The target is a DUF2513 domain-containing protein from Veillonella.

Target sequence: MKRDLDLIRDILLIIEEKSAPSVPLSISAFKDLDTTPETFFFHLQLLDDAGYIDAQIIEGCMGHFACQIFRLTNDGCDYLDSVRDSKIYSSIKQKLGSLFYSVPLDVIKQVGTSIILSKLNF

Starting minibinder sequence: MSEEERRIVKMMQGLSPEEAIKKSKEGIKELEKMEALSEEGREKKERMLRQYKHILKNVQDYLEWAQ

Computed backbone of the complex, before any changes:
């Protein structure tokens, strides 16, 4: 399955919005996303592997069926900050072109940071 | 997470969604019959109940979504 960078951004935004110290998020927090369970859990696993989220993902006999998402990690927050603004995100896509789909997430973050910095008077 | 909460998650590994629902409902019923004799026992019971209920809801939502 090919990763969906738009879905990654949307998942991270929902975690930031809905996270609370007392209750982990479940799949119900993502009910408004237009995606399948298989696609959702694939991306959740990618985010956990990348160290962007602190989560427990429950694997059953036929795949994942539940999760407990506790928070974004600092690395997750830094990535989200570089891509959250829709104009900056569109500019990243425009600058990278077809490479947008083939570069590491860290490269995407660096391009987003560069665009943000270019908007400052320093 | 507490040790008892981690044990409940581990119990669910490898189950079908239907088995996870059954295990969660059984755990809730068992805990609701228990009488805590100390403050520590009451807090532990409450954490375990919350964990079972959280998993139960999550699995039920999964089954609706996977249809």
């Amino acid at each position: 399955m090919k990763r969906d960078l738009d879905l990654i951004r949307d998942i991270l935004l929902i975690i930031e919005e809905k996270s609370a110290p007392s209750v982990p998020l479940s799949i119900s927090a993502f009910k408004d996303l237009d995606t399948t369970p298989e696609t959702f859990f694939f991306h959740l696993q990618l985010l956990d592997d990348a160290g962007y989220i602190d989560a427990q993902i429950i694997e059953g006999c036929m795949g994942h069926f539940a999760c407990q998402i506790f928070r974004l990690t600092n690395d997750g927050c830094d990535y989200l900050d570089s891509v959250r603004d829709s104009k900056i995100y569109s500019s990243i896509k425009q600058k990278l072109g077809s490479l947008f789909y083939s570069v590491p997430l860290d490269v995407i973050k660096q391009v987003g940071t560069s665009i943000i910095l270019s908007k400052l008077n320093f | 997470m507490s040790e008892e909460e981690r044990r409940i998650v581990k119990m669910m590994q490898g189950l079908s969604p239907e088995e996870a629902i059954k295990k969660s409902k059984e755990g809730i019923k068992e805990l609701e019959k228990m009488e805590a004799l100390s403050e520590e026992g009451r807090e532990k019971k409450e954490r375990m109940l919350r964990q079972y209920k959280h998993i139960l809801k999550n699995v039920q939502d999964y089954l609706e979504w996977a249809q």

All structures and changes in binding described here are computed predictions, not laboratory measurements.

The first candidate is L15H/K29A/N58A. Binder L15 makes a backbone hydrogen bond with target C61, K29 has no lasting contact, and N58 lies against target S26 and A66 while bonding to the C67 backbone. Predicted affinity rises, and this becomes the parent sequence. H15 and A58 only graze the target, but binder D61 gains hydrogen bonds to target S26 and S28, and Q13 to the target I57 backbone. A smaller residue at 58 may let the helix settle differently, though no substitution is tested alone.

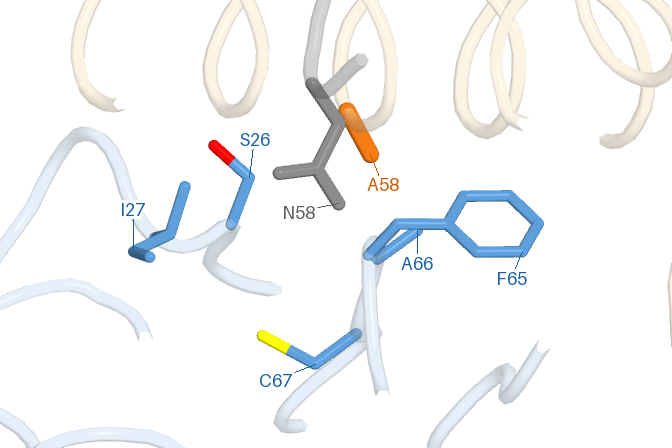
N58A beside target S26, I27 and F65 to C67, with the old side chain gray, the new one orange and the target blue. Here and below, any dashes link polar atoms that lie close in one sampled model; the description keeps to bonds found in a majority of the models.

In Q51I/A66S, binder Q51 starts out hydrogen-bonded to target Q68, and A66 brushes target P37. Predicted affinity falls sharply. S66 keeps the light contact, while I51 loses touch with the target. Isoleucine's side chain cannot hydrogen-bond, which is the likelier cause.

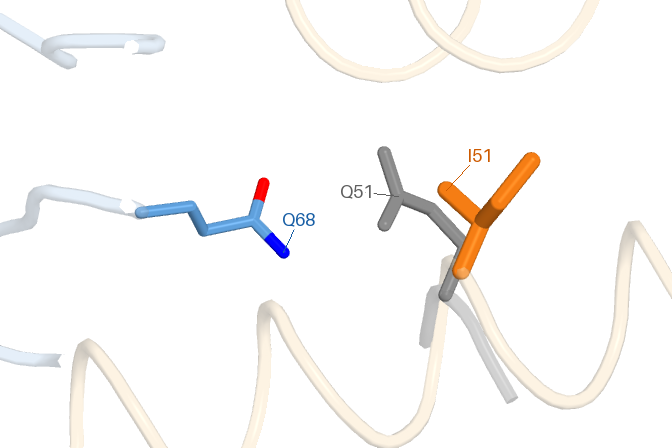
Q51I beside target Q68.

Q51S/H54V/W65M replaces both binder residues that bond to target Q68, along with a tryptophan resting on target I27, F30, K31, T35 and P37. It underperforms badly in silico. S51 makes no contact, V54 packs without hydrogen bonds, and M65 keeps only I27 and K31. Both the lost polar bonds and the reduced packing may contribute.

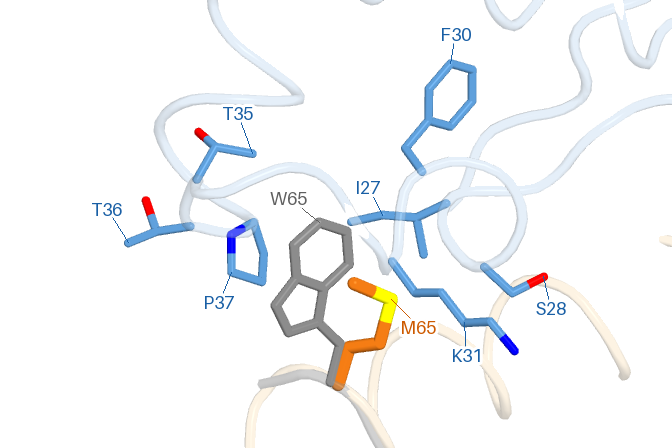
W65M among target I27, F30, K31 and T35 to P37.

Next comes M1R/A58N/Y62A/W65F. Binder M1 rests on target Q56 and F70, Y62 on target P37, F41 and F65, and W65 around target I27, while A58 touches lightly. Predicted affinity decreases steeply. The binder docks differently, with none of the new residues engaged, plausibly because so much hydrophobic packing is disturbed at once.

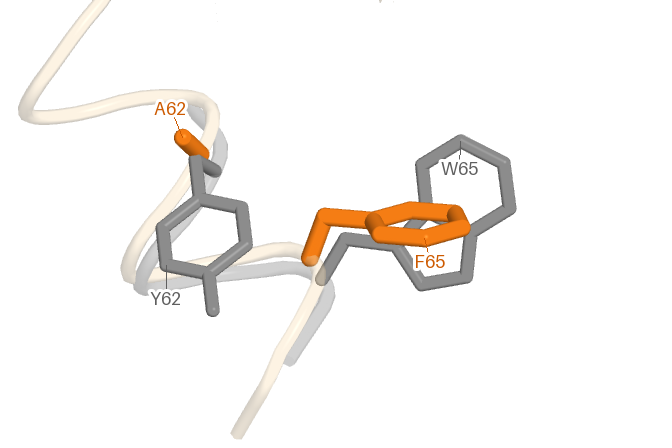
Y62A and W65F, with no target residue near enough to draw.

A20L/Q51I changes an alanine lying against target F65 and the glutamine bonded to target Q68. Predicted affinity drops far, and no reliable binding mode emerges. Leucine may crowd F65, but Q51I has already accompanied a large loss without it.

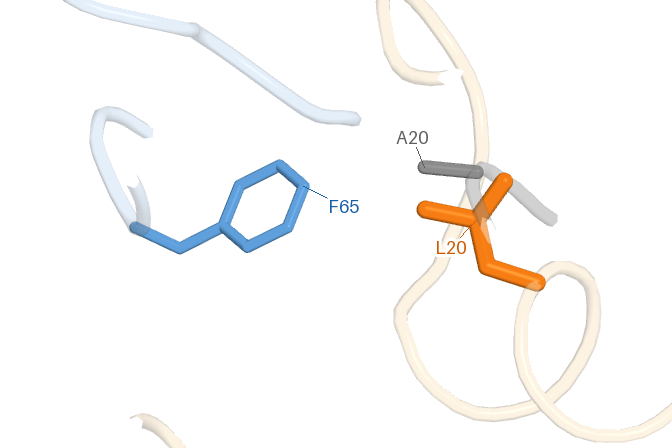
A20L beside target F65.

In M12R/H15F/Q51M/L63M, the outgoing M12 covers target I58, H15 skims target E59, G60 and F65, Q51 bonds to target Q68, and L63 has no partner. The candidate greatly underperforms in silico. The binder moves, putting F15 on target A20 and V23 and M51 on target P24 and F70. R12 touches nothing, and its charge probably suits I58 poorly.

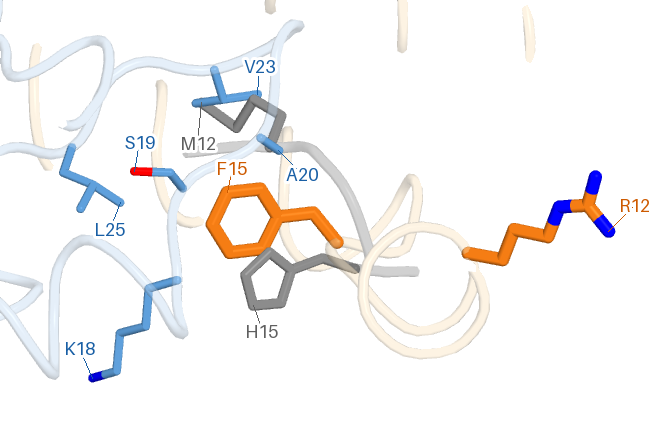
M12R and H15F with target K18 to A20, V23 and L25, the two binders superposed.

S16T/L37S alters two binder loop residues: S16 grazes target F65, and L37 is off the interface. Predicted affinity increases, and both substitutions enter the parent sequence. T16 touches as lightly as serine did, S37 stays out of contact, and binder W65 regains packing on target T36. The contacts offer no clear explanation.

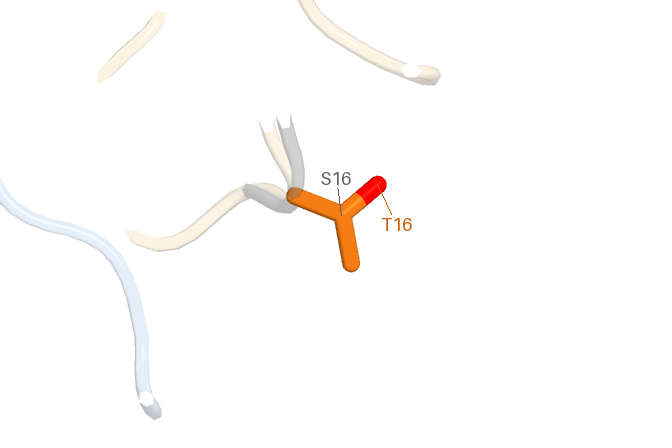
S16T, with no target residue near enough to draw.

H15Y/A58N/D61E/L63M involves the lightly touching H15 and A58, the unengaged L63, and D61, which bonds to target S26 and S28. A large fall in predicted affinity follows, and the complex cannot be placed with confidence. Glutamate keeps the charge but may overreach the serines, and the returning asparagine may undo their pairing with position 61.

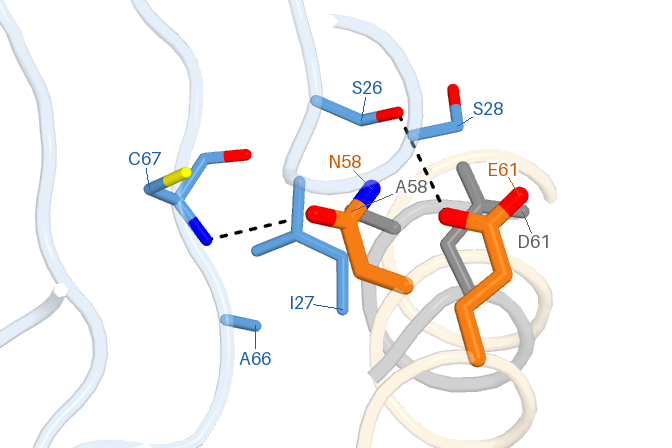
A58N and D61E beside target S26 to S28, A66 and C67.

With R6Y/T16W/A58V/Y62F, the positions changed are the unengaged R6, the marginal T16 and A58, and Y62 on target P37, F41 and F65. Predicted affinity decreases markedly. The binder relocates, with W16 on target V23 and the other new residues free. Added bulk at 16 or 58 could be responsible, as could the missing tyrosine hydroxyl.

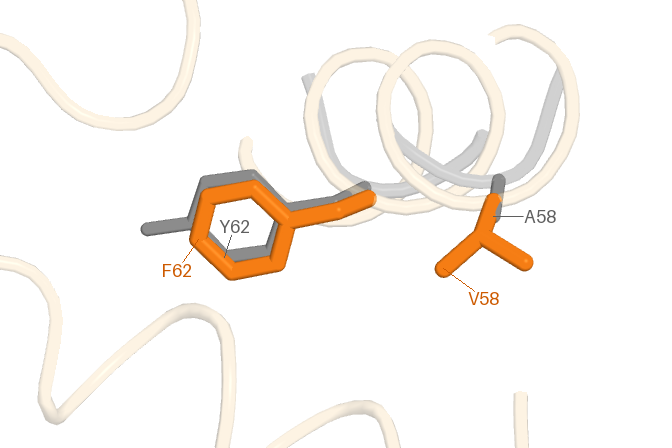
A58V and Y62F, with no target residue near enough to draw.

M12I/H15D replaces the methionine on target I58 and the histidine near target E59, G60 and F65. It underperforms in silico. I12 still covers I58, and binder G14 and D15 form backbone bonds with target C61, but Q13 loses its hold on target I57 and I58. The loop seems to trade its contacts for less favorable ones.

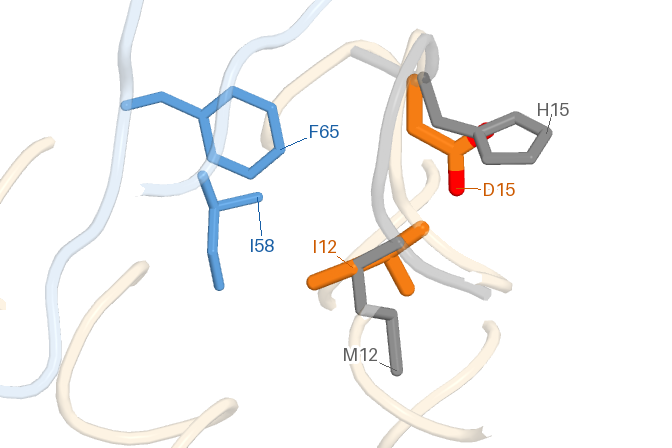
M12I and H15D beside target I58 and F65.

M12V/G14S changes that methionine together with a glycine whose backbone bonds to target E59. Predicted affinity plunges, leaving no dependable model of the complex. Valine may be too short for I58, and the loop may need backbone angles that glycine adopts most easily.

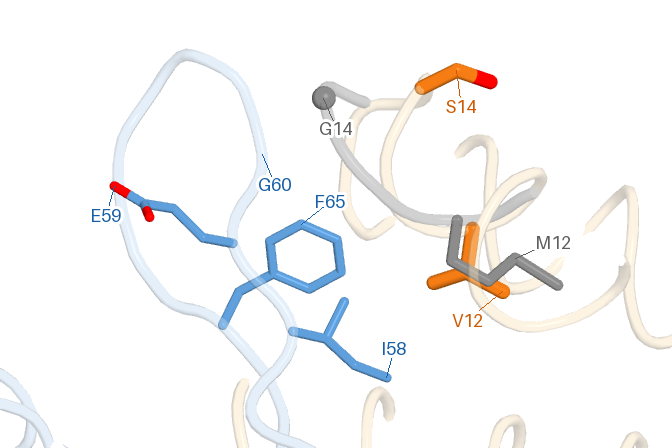
M12V and G14S beside target I58 to G60 and F65.

In M11E/A20V/M34A/W65I, neither methionine holds the target, A20 meets target F65, and W65 spreads from target I27 to P37. The candidate outperforms the parent sequence in silico and replaces it. V20 stays on F65, I65 keeps only I27, and binder I55 now packs against target I58; E11 and A34 remain free. Valine may fill the space by F65 better, though the credit cannot be divided. The tryptophan's broad footprint appears dispensable, which points to positions 51 and 54 in the earlier loss with Q51S/H54V/W65M.

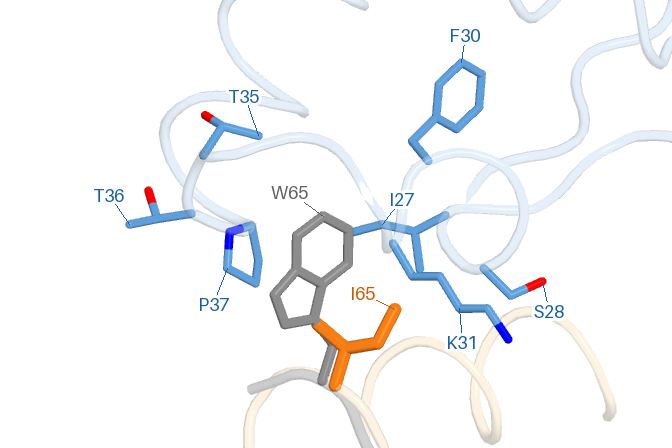
W65I among target I27, F30, K31 and T35 to P37.

M1L/Q51V takes out the methionine on target Q56 and F70 and the glutamine paired with target Q68. Predicted affinity falls. L1 preserves the packing, whereas V51 merely brushes Q68, again implicating the lost hydrogen bond.

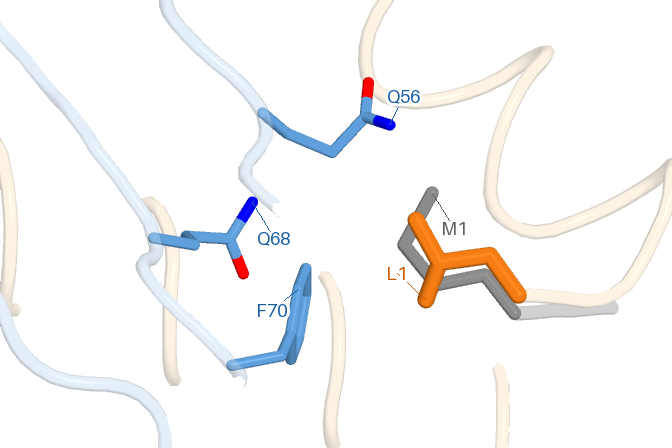
M1L beside target Q56, Q68 and F70.

M12E/H54M/V59I alters binder residues that rest on target I58, P24 and F65, respectively. Predicted affinity decreases strongly. The binder adopts another orientation with all three positions disengaged. A carboxylate against hydrophobic I58 is one plausible cause.

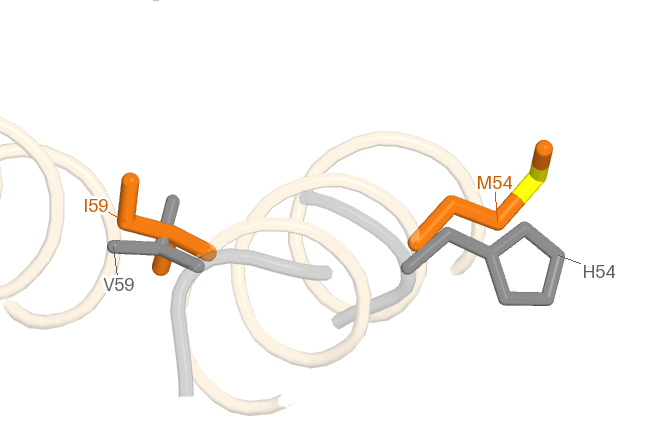
H54M and V59I, with no target residue near enough to draw.

In T16R/H54Q/V59A, the outgoing T16 skims target F65, V59 packs against it, and H54 lies on target P24. This candidate underperforms by a wide margin in silico. It too docks differently, and none of the new residues makes lasting contact. Losing the ring against the proline and shrinking the cover over F65 may both matter.

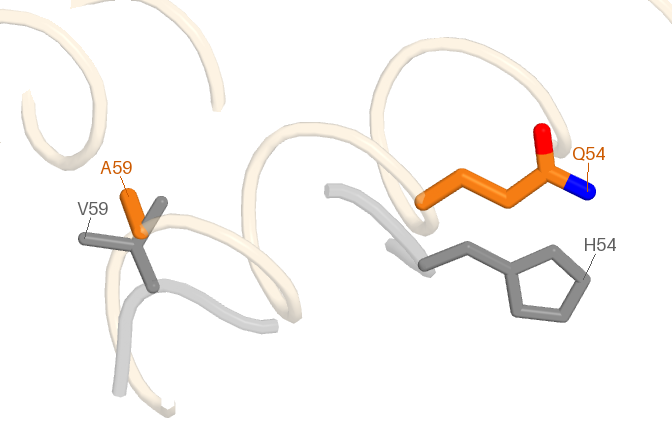
H54Q and V59A, with no target residue near enough to draw.

G14L/V59I revisits the glycine bonded to target E59 and the valine on target F65. Predicted affinity falls a long way. Both contacts survive, and only the packing of binder Q13 on target I58 disappears. So small a change hardly explains the outcome, although loop strain or crowding at F65 is possible.

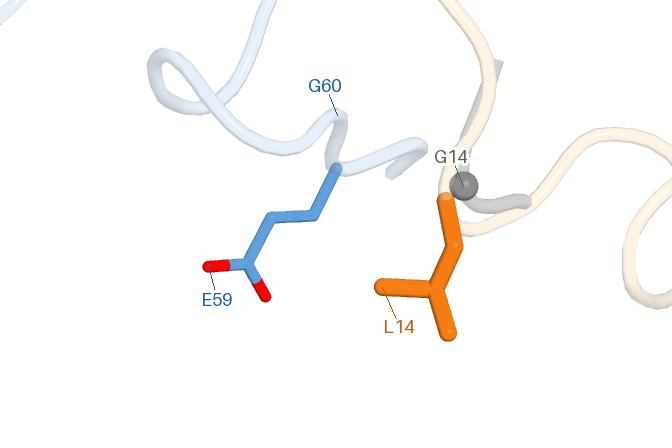
G14L beside target E59 and G60.

A58F/D61N replaces the alanine close to target S26 and F65 to C67, and the aspartate bonded to target S26 and S28. Predicted affinity decreases severely, and the binder's placement becomes uncertain. A phenyl ring probably lacks room, and a neutral amide may hold the serine hydroxyls less well than a carboxylate.

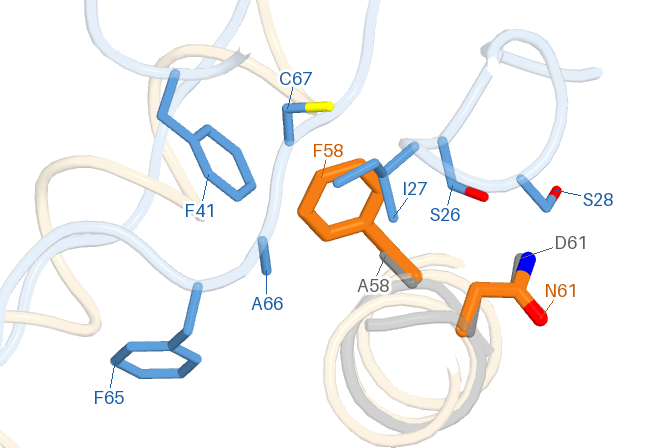
A58F and D61N overlaid on the parent complex, near target S26 to S28, F41 and F65 to C67.

M12W/P17K/I55Q/V59F changes M12 and I55, which cover target I58, and P17 and V59, which cover target F65. It heavily underperforms in silico, with no trustworthy docking. Large rings and polar side chains probably both disrupt this close hydrophobic fit.

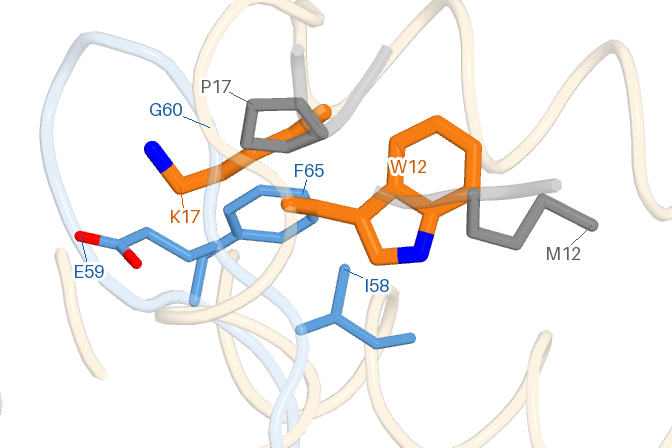
M12W and P17K overlaid on the parent complex, near target I58 to G60 and F65.

In K57M/A58G/I65F, binder K57 grazes target S28, A58 sits near target S26 and F65 to C67, and I65 rests on target I27. Predicted affinity falls steeply. M57 loses contact and G58 no longer reaches target A66 or C67, although the new phenylalanine adds target K31 and P37. Glycine may destabilize the helix, and wider packing at 65 does not compensate.

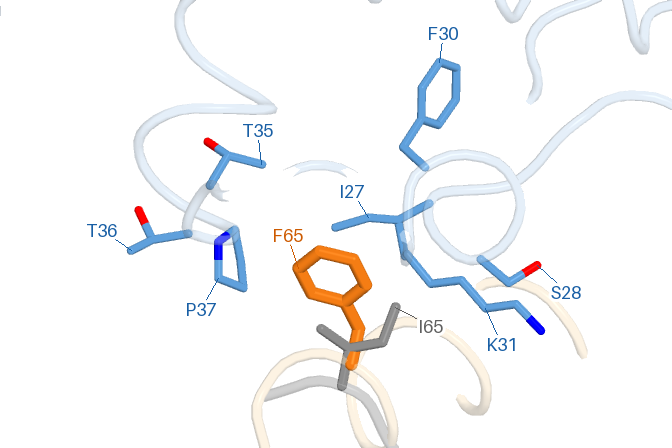
I65F among target I27, F30, K31 and T35 to P37.

The best design is the parent sequence formed by M11E/A20V/M34A/W65I, which also carries L15H/K29A/N58A and S16T/L37S. Its interface is modelled with confidence, and its predicted affinity is far above that of the starting design.

Final sequence: MSEEERRIVKEMQGHTPEEVIKKSKEGIAELEKAEASSEEGREKKERMLRQYKHILKAVQDYLEIAQ

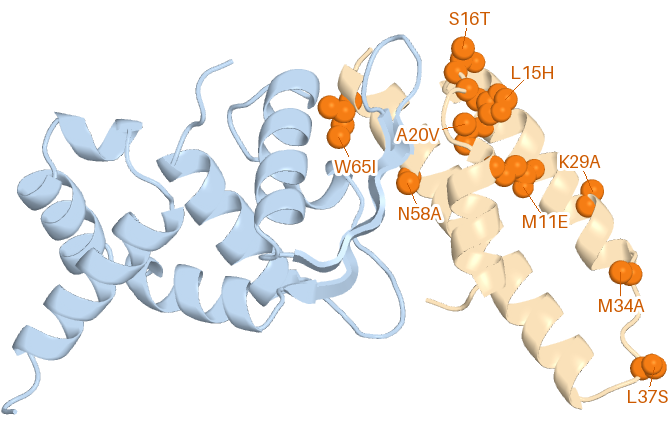
The final complex, with the target pale blue, the binder pale orange and side chains that differ from the start as orange spheres.

The predictions favor closely fitted hydrophobic side chains over the target's nonpolar surface: binder M12 and I55 on target I58, binder P17, V20 and V59 on target F65, and binder Y62 across target P37, F41 and F65. Binder M1 covers target Q56 and F70, H54 lays its ring on target P24, and an isoleucine at 65 suffices for target I27. Around this packing they favor specific hydrogen bonds, from binder Q51 to target Q68, from D61 to target S26 and S28, and from Q13 and G14 to the target backbone at I57 and E59.

Because substitutions always come in groups, each preference is an inference. The candidates predicted to bind more weakly suggest avoiding charge or bulky rings against target I58, the loss of glycine at binder position 14 or glutamine at 51, and anything larger or more flexible than alanine at 58. Even conservative changes at 59, 61 and 62 appear only in candidates with much lower predicted affinity.